A nanobody against a Polaromonas ferredoxin

The surface this nanobody covers is a patch of strands, loops and a short helical turn, where aromatic side chains lie among acidic ones. It belongs to the ferredoxin subunit of a non-heme iron oxygenase from Polaromonas. Every structure and every change in binding described here is computed, not measured.

The target sequence: MNNDWIKAAEVSEVESDGTFGVELGGQEICLYKLDDGIYATDGKCTHGDAYLAQGFIVEGSLIECPLHEGTFDIKTGAPTGAPCSVALKCHKVKVTDGVIYIHLDR

The starting nanobody: QVQLQESGGGLVQAGGSLRLSCTYSGQLSSRYFVGWFRQAPGKERETVATIGWGLGITQYADAVKGRFTISRDNAKDTVYLEMNSLKPEDTAVYYCASIKIGTREDAKYNWGQGTQVTVSS

Predicted starting complex, target first:
């Protein structure tokens, strides 16, 4: 099991109230800079063939799927709006010296 | 300020092909994506395909997947939509837009003027 922290991005690359898509370990990941911190989920919507980095943040903590307008809670991965019904995987994040690291638990 | 202009629309028989072009002027950053959208009479405008300006990741609506391809050519400041195996239900005005990544509340689409695509049987 891979237990190391992987550099995902510089904090400055992610806009406040914005998304940032990266590929890590062959896996698409979406980063979010919210008012209270930086979060990470799988980058692909569980409902369909859509990439969340191209979606909008809603109500400060939800991510809207760009193609079907379903929503997920960014912090928990829980689906919060139809047609989304399967949770996103969330990844642990730490920020050190302006660098965002993710723990990919495979 | 980015300005967008679509071209390449027209009348085509079902099963045919057409390429739309979206020429842009101005600066786009990795904080944007560009997309093709369409609106048939009496329907809401819908997403057809998008391409991210950062990683270049493409995505497609289910109705066009496998038939349409979005691409960009930075040397020509142009985004393309290659449309193959066209069906009468693809008939619509097609719009190009640039969209800044962010919140829904601050969403700002920068639209082109639109180009008509008509697919006859």
């Amino acid at each position: 099991m891979n237990n190391d922290w992987i550099k995902a991005a510089e904090v400055s690359e992610v806009e406040s109230d914005g998304t940032f898509g990266v590929e890590l370990g062959g896996q698409e990941i979406c980063l979010y800079k919210l008012d209270d911190g930086i979060y990470a989920t799988d980058g692909k919507c569980t409902h369909g063939d859509a990439y969340l980095a191209q979606g909008f943040i809603v109500e400060g903590s939800l991510i809207e799927c760009p193609l079907h307008e379903g929503t997920f809670d960014i912090k928990t991965g829980a689906p919060t709006g139809a047609p989304c019904s399967v949770a996103l995987k969330c990844h642990k994040v730490k920020v050190t010296d302006g660098v965002i690291y993710i723990h990919l638990d495979r | 300020q980015v300005q967008l202009q679509e071209s390449g629309g027209g009348l085509v028989q079902a099963g045919g092909s057409l390429r739309l072009s979206c020429t842009y002027s101005g600066q786009l950053s990795s904080r944007y994506f560009v997309g093709w959208f369409r609106q048939a009479p009496g329907k809401e405008r819908e997403t057809v395909a998008t391409i991210g300006w950062g990683l270049g990741i493409t995505q497609y609506a289910d109705a066009v997947k496998g038939r349409f391809t979005i691409s960009r050519d930075n040397a020509k400041d142009t985004v393309y939509l290659e449309m193959n195996s066209l069906k009468p239900e693809d008939t619509a005005v097609y719009y190009c837009a640039s969209i800044k990544i962010g919140t829904r509340e601050d969403a700002k689409y920068n639209w082109g003027q639109g180009t008509q695509v008509t697919v006859s049987s």

Numbering runs sequentially along each chain, without an antibody scheme. Each step is compared with the reference, the best design up to then. Substituted residues are always the binder's, and the residues they touch are the target's.

How do I57T and G102S change binding? The binder's Ile57, in CDR2, rests on Tyr51 and hydrogen-bonds through its backbone to Gln54, while Gly102, in CDR3, pairs backbones with the target's Ile57. Together they erode predicted binding. No reliable pose emerges, so neither can be singled out, and the starting design remains the reference.

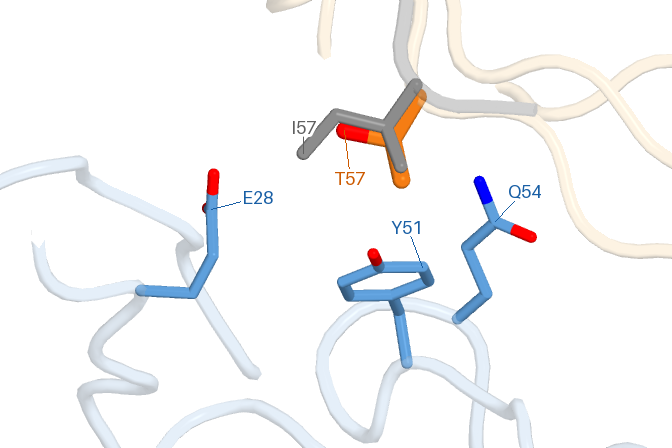
I57T laid onto the earlier pose near target Glu28, Tyr51 and Gln54, with the old side chain gray, the new one orange and the target blue. The close-ups each come from a single predicted structure, whose polar contacts are dashed; only those that persist from model to model count as bonds in the text.

Is I57W a favourable change for the same isoleucine beside Tyr51 and Gln54? Yes, the predicted gain is large, and this becomes the reference. Tryptophan keeps both contacts and adds Gly21, Val22 and Glu28. Its broad ring probably covers strand surface that isoleucine cannot reach.

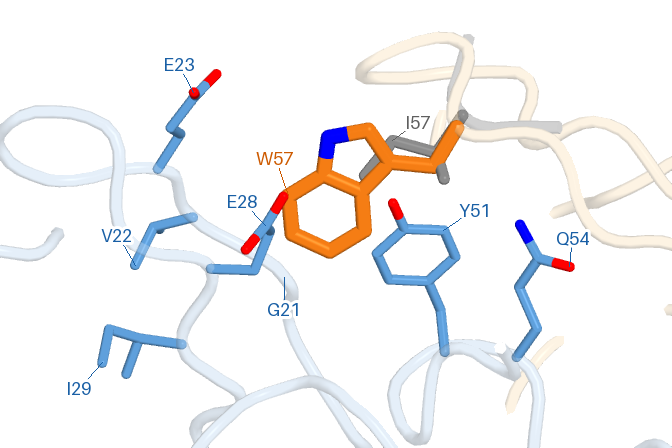
I57W near target Gly21, Val22, Glu28, Tyr51 and Gln54.

Are Q59K and I101R likely to make the binder stickier? Gln59 touches Ala50 and Leu67 and hydrogen-bonds to Gln54 and the Tyr51 backbone; Ile101 lies against Thr19. No, it is predicted to be far less sticky, with no dependable pose. Lysine cannot accept hydrogen bonds as glutamine can, which may matter, though arginine could also be responsible.

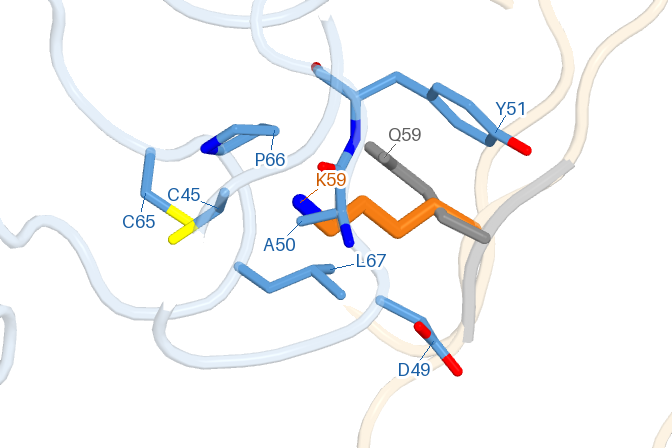
Q59K laid onto the earlier pose near target Ala50, Tyr51 and Leu67.

True or false: I99L, where CDR3 leans on Phe56, would cost some binding. True, predicted binding falls. Leucine still meets Phe56, and the binder's Ile101 gains Ala53, but its Tyr109 leaves Phe56, and its Gly102 and Arg104 lose their backbone bonds to the target's Ile57. Moving the side chain's branch point seems to shift the loop.

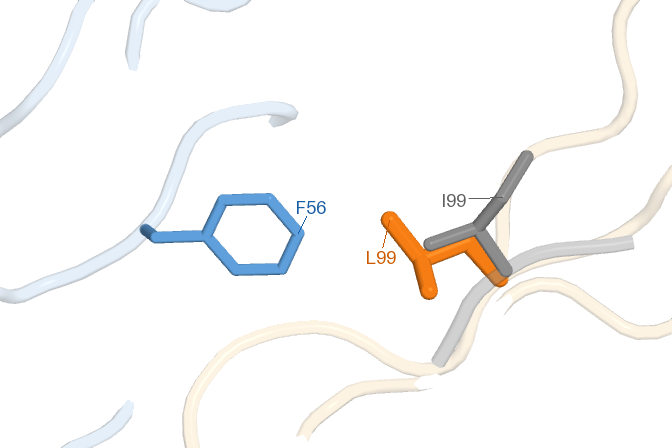
I99L beside target Phe56.

What do W57N and I99R do to binding? Trp57 spans Gly21, Val22, Glu28 and Tyr51, with a backbone bond to Gln54, and Ile99 touches Phe56. They boost predicted binding and form the new reference. Asn57 keeps only Tyr51, while Arg99 retains Phe56 and adds a hydrogen bond to the Gln54 backbone. Elsewhere, the binder's Asp62 gains a bond to His68 and its Gly102 loses one to the target's Ile57. Arginine's added bond may outweigh the lost ring, but this step cannot separate the two.

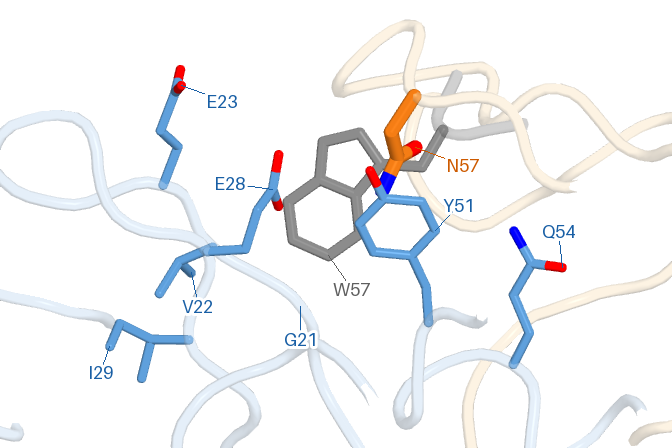
W57N near target Gly21, Val22, Glu28, Tyr51 and Gln54.

Are R31E, F33I, I51L and I101V favourable together? In CDR1, Arg31 touches Phe20 and bonds to the Glu13 backbone, and Phe33 meets Gln54. Ile51 has no lasting contact, and Ile101 lies on Ala53 and Gln54. Yes, the prediction improves, and all four enter the reference. Ile33 stays on Gln54, Leu51 grazes it, and Val101 and Glu31 both meet Glu15, despite Glu31's matching charge. The binder's Asn57 and Gln59 gain contacts with Gln54, and its Leu55 with Gly21. CDR2 may sit more snugly, though no single substitution can be credited.

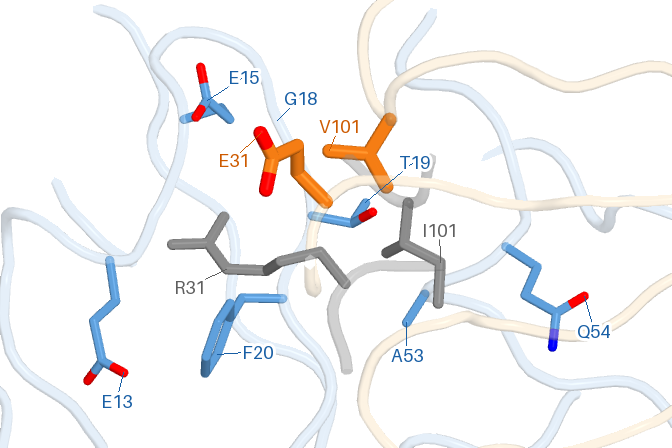
I101V and R31E near target Glu15, Phe20, Ala53 and Gln54.

Is R99L likely to make the binder stickier? Arg99 now lies on Phe56 and bonds to the backbones of Gln54 and Gly55. No, the predicted loss is large. Leucine keeps Phe56 but cannot make those bonds, and contacts from the binder's Asp62, Val101 and Thr103 also disappear. Arginine's polar tip probably anchors the loop in a way that hydrophobic contact alone does not.

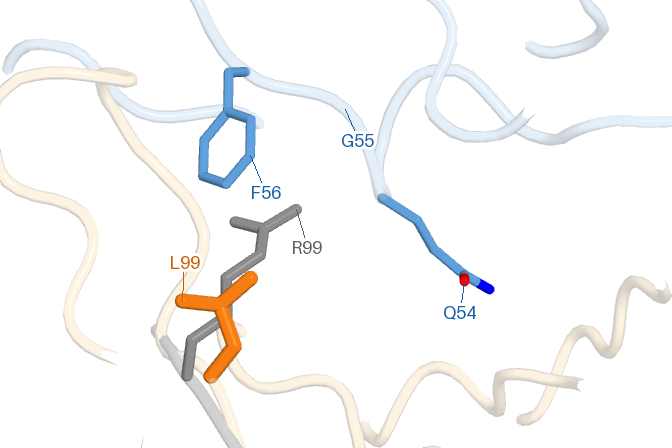
R99L beside target Gln54, Gly55 and Phe56.

True or false: V101L, replacing the valine against Glu15, would cost binding. True, the model predicts a loss. Leucine turns to Ala53 and Gln54, where isoleucine sat earlier. The shorter valine may fit this loop better, though the contacts do not show why.

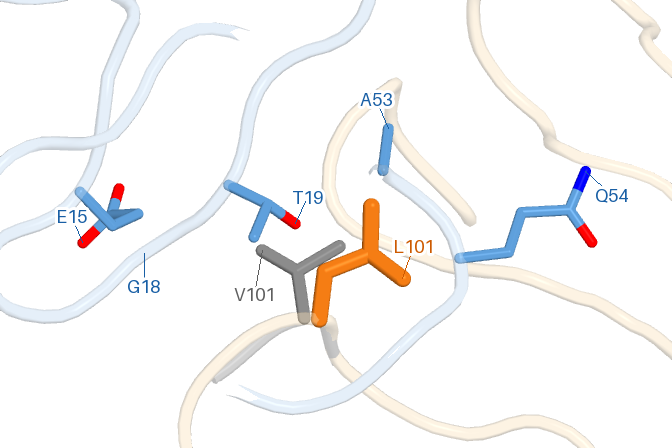
V101L near target Glu15, Ala53 and Gln54.

How does T58L change binding, given that Thr58 only brushes Tyr51? It sharply erodes predicted binding. Leucine merely grazes Tyr51 and Gln54. The binder's Ser30 and Asn57 gain hydrogen bonds, but its Leu55 leaves Gly21 and Val22, and its Gln59 loses a bond to Gln54. Threonine may help hold CDR2 in shape.

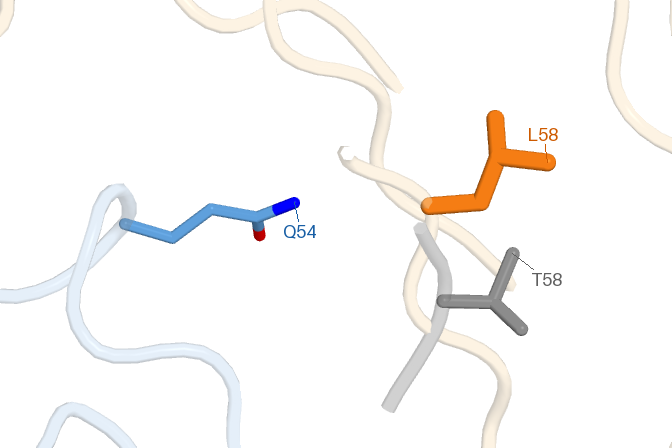
T58L near target Gln54.

Is the combination of E31D, N57H, R99S and R104G favourable? Glu31 touches Glu15, Asn57 meets Tyr51 and Gln54, and Arg99 holds Gln54, Gly55 and Phe56. Arg104 rests on Phe56, pairs backbones with the target's Ile57 and forms a salt bridge with Glu64. No, it is predicted to be strongly unfavourable. The binder docks differently: His57 moves to Phe56, Val58 and Glu64, Ser99 bonds to Gln54, Gly104 bonds to Tyr51, and Asp31 skims Leu67. Losing both arginines plausibly releases the original pose.

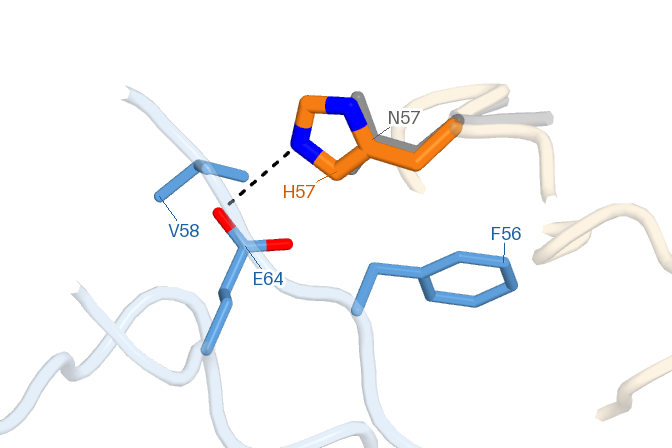
N57H near target Phe56, Val58 and Glu64, with the old binder laid onto the new pose.

Is S30G likely to make the binder stickier, when Ser30 only skims Phe20? No, predicted binding is about the same, and the reference keeps its serine. Glycine makes no lasting contact, which suggests that this side chain contributes little.

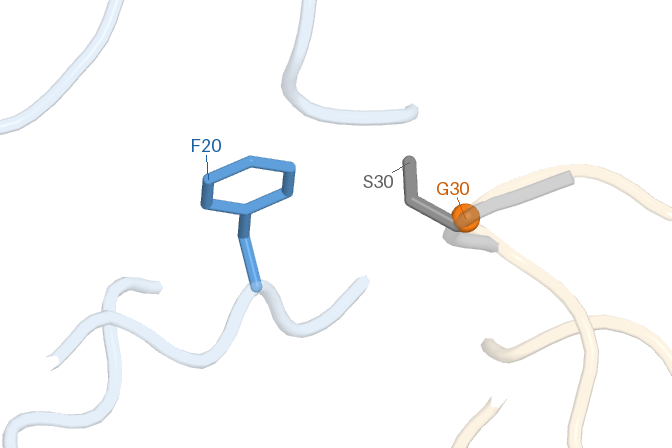
S30G near target Phe20.

True or false: L51A, N57D, R99F and Y109D would cost binding. Leu51 grazes Gln54 and Tyr109 grazes Phe56, while Asn57 holds Tyr51 and Gln54, and Arg99 holds Gln54, Gly55 and Phe56. True, the predicted loss is large, and no trustworthy pose remains. Removing arginine's hydrogen bonds and bringing two more acids to an acidic surface could both contribute.

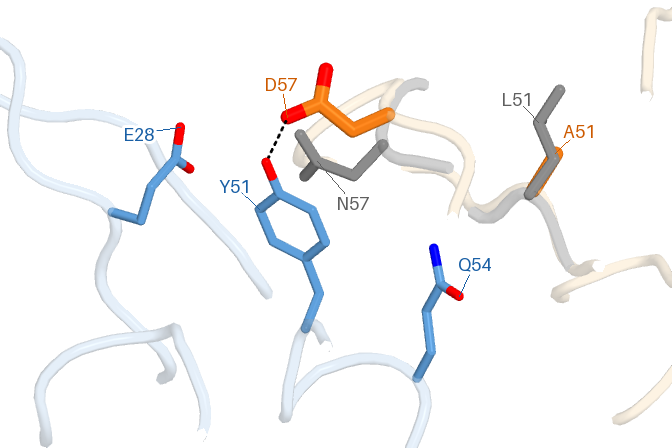
N57D and L51A near target Glu28, Tyr51 and Gln54.

What happens to binding with G52N and R99K? Gly52 just reaches Gln54, and Arg99 lies on Phe56 while bonding to the Gln54 and Gly55 backbones. Predicted binding drops steeply, and the model cannot place the binder with confidence. Lysine keeps the charge but lacks arginine's flat, forked group of hydrogen-bond donors; alternatively, asparagine may crowd Gln54.

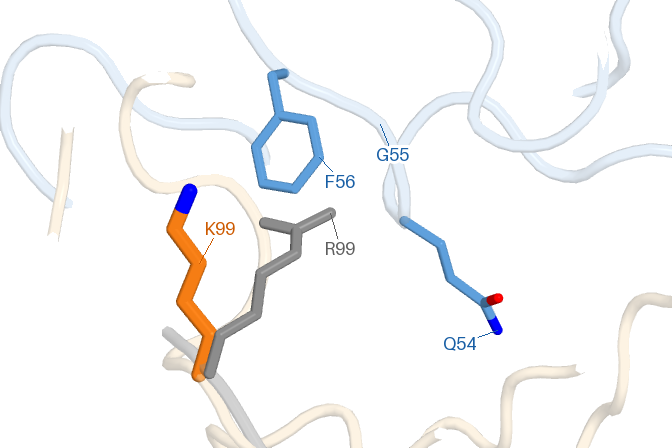
R99K beside target Gln54, Gly55 and Phe56.

Would E31A, Q59L, R99M and R104K be favourable? Glu31 touches Glu15, Gln59 and Arg99 hydrogen-bond around Gln54, and Arg104 engages Phe56, Ile57 and Glu64. No, the prediction is much worse. Lys104 preserves arginine's contacts and adds Val58, while Ala31 only brushes Glu15. Leu59 sits on Ala50, Pro66 and Leu67, and Met99 on Phe56, both without hydrogen bonds. Those missing bonds are the likeliest cause.

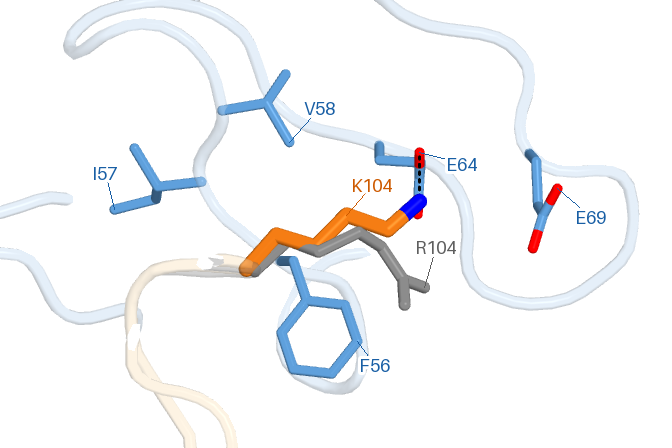
R104K near target Phe56, Ile57, Val58 and Glu64.

Are I33G and T50I likely to make the binder stickier? Ile33 presses against Gln54, and Thr50 hydrogen-bonds to it. No, it is expected to be far less sticky, and no convincing pose is found. Removing a side chain and a hydroxyl together probably leaves the target's glutamine poorly enclosed.

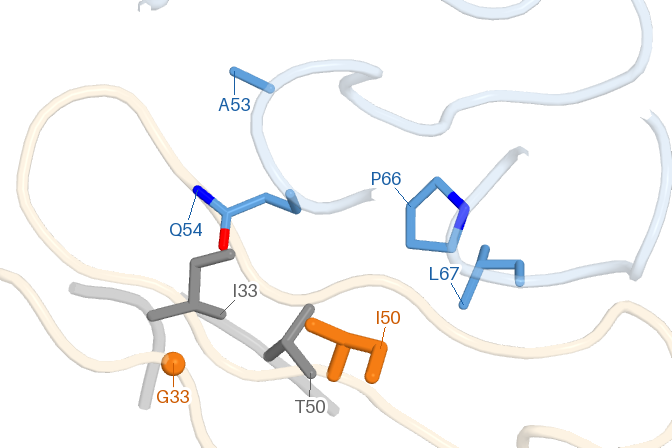
T50I and I33G near target Ala53, Gln54, Pro66 and Leu67.

True or false: T103L and R104Y would cost binding. Thr103 touches the target's Asp17 and Ile57, and Arg104 engages Phe56, Ile57 and Glu64. True, predicted binding falls heavily, without a reliable pose. Tyrosine cannot form the salt bridge to Glu64, and leucine may suit acidic Asp17 less well than threonine does.

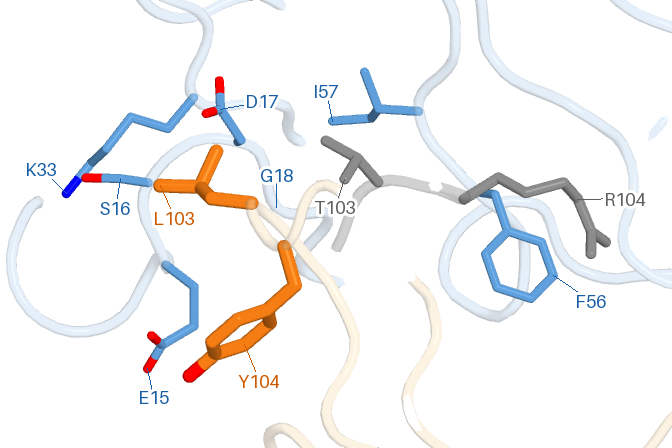
R104Y and T103L laid onto the earlier pose near target Asp17, Phe56 and Ile57.

How does T58Q, at the threonine brushing Tyr51, change binding? It greatly erodes predicted binding. Glutamine still brushes Tyr51 and the binder's Gly56 gains a bond there, but its Leu55 again leaves Gly21 and Val22, and its Asp62 loses His68. Since a polar and a nonpolar replacement both fare badly, threonine's short, branched shape may be what positions CDR2.

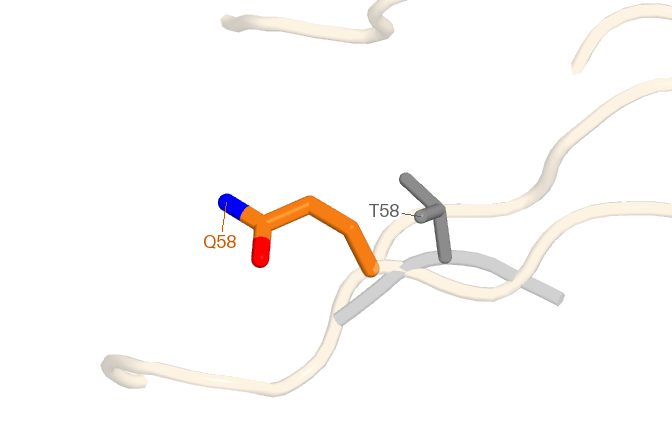
T58Q, with no target residue close enough to be drawn.

The best design overall is the reference from the sixth step, carrying R31E, F33I, I51L, I57N, I99R and I101V. It is predicted to bind far better than the start, with a confidently modelled interface.

Its sequence: QVQLQESGGGLVQAGGSLRLSCTYSGQLSSEYIVGWFRQAPGKERETVATLGWGLGNTQYADAVKGRFTISRDNAKDTVYLEMNSLKPEDTAVYYCASRKVGTREDAKYNWGQGTQVTVSS

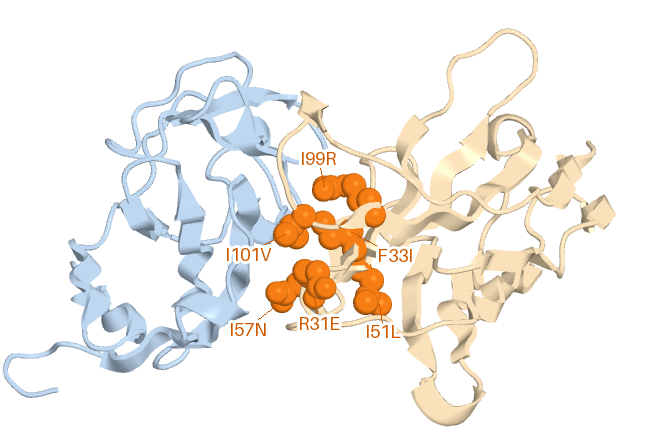
The final complex, with the target pale blue, the binder pale orange and the side chains that differ from the start as orange spheres.

What does this target want from a binder? The predictions favor an interface built around its Gln54 and Phe56. Around Gln54, the binder supplies hydrophobic contact from Ile33 and hydrogen bonds from Thr50, Gln59 and the backbone at position 57. Tryptophan is the one isolated gain at 57, although asparagine serves alongside Arg99. At 99, the predictions favor arginine, which covers Phe56 while bonding to the neighbouring backbone. Position 104 appears to need a long, positive side chain for Phe56 and Glu64, with the CDR3 backbone paired to the target's Ile57. Valine is preferred to leucine at 101, and Thr58 is worth keeping, apparently to hold the binder's Leu55 against Gly21 and Val22.

The predictions argue against trading hydrogen-bonding side chains around the target's Gln54 for purely hydrophobic ones, giving up the positive charge facing its Glu64, or lengthening the binder's residue 58, however little it seems to touch.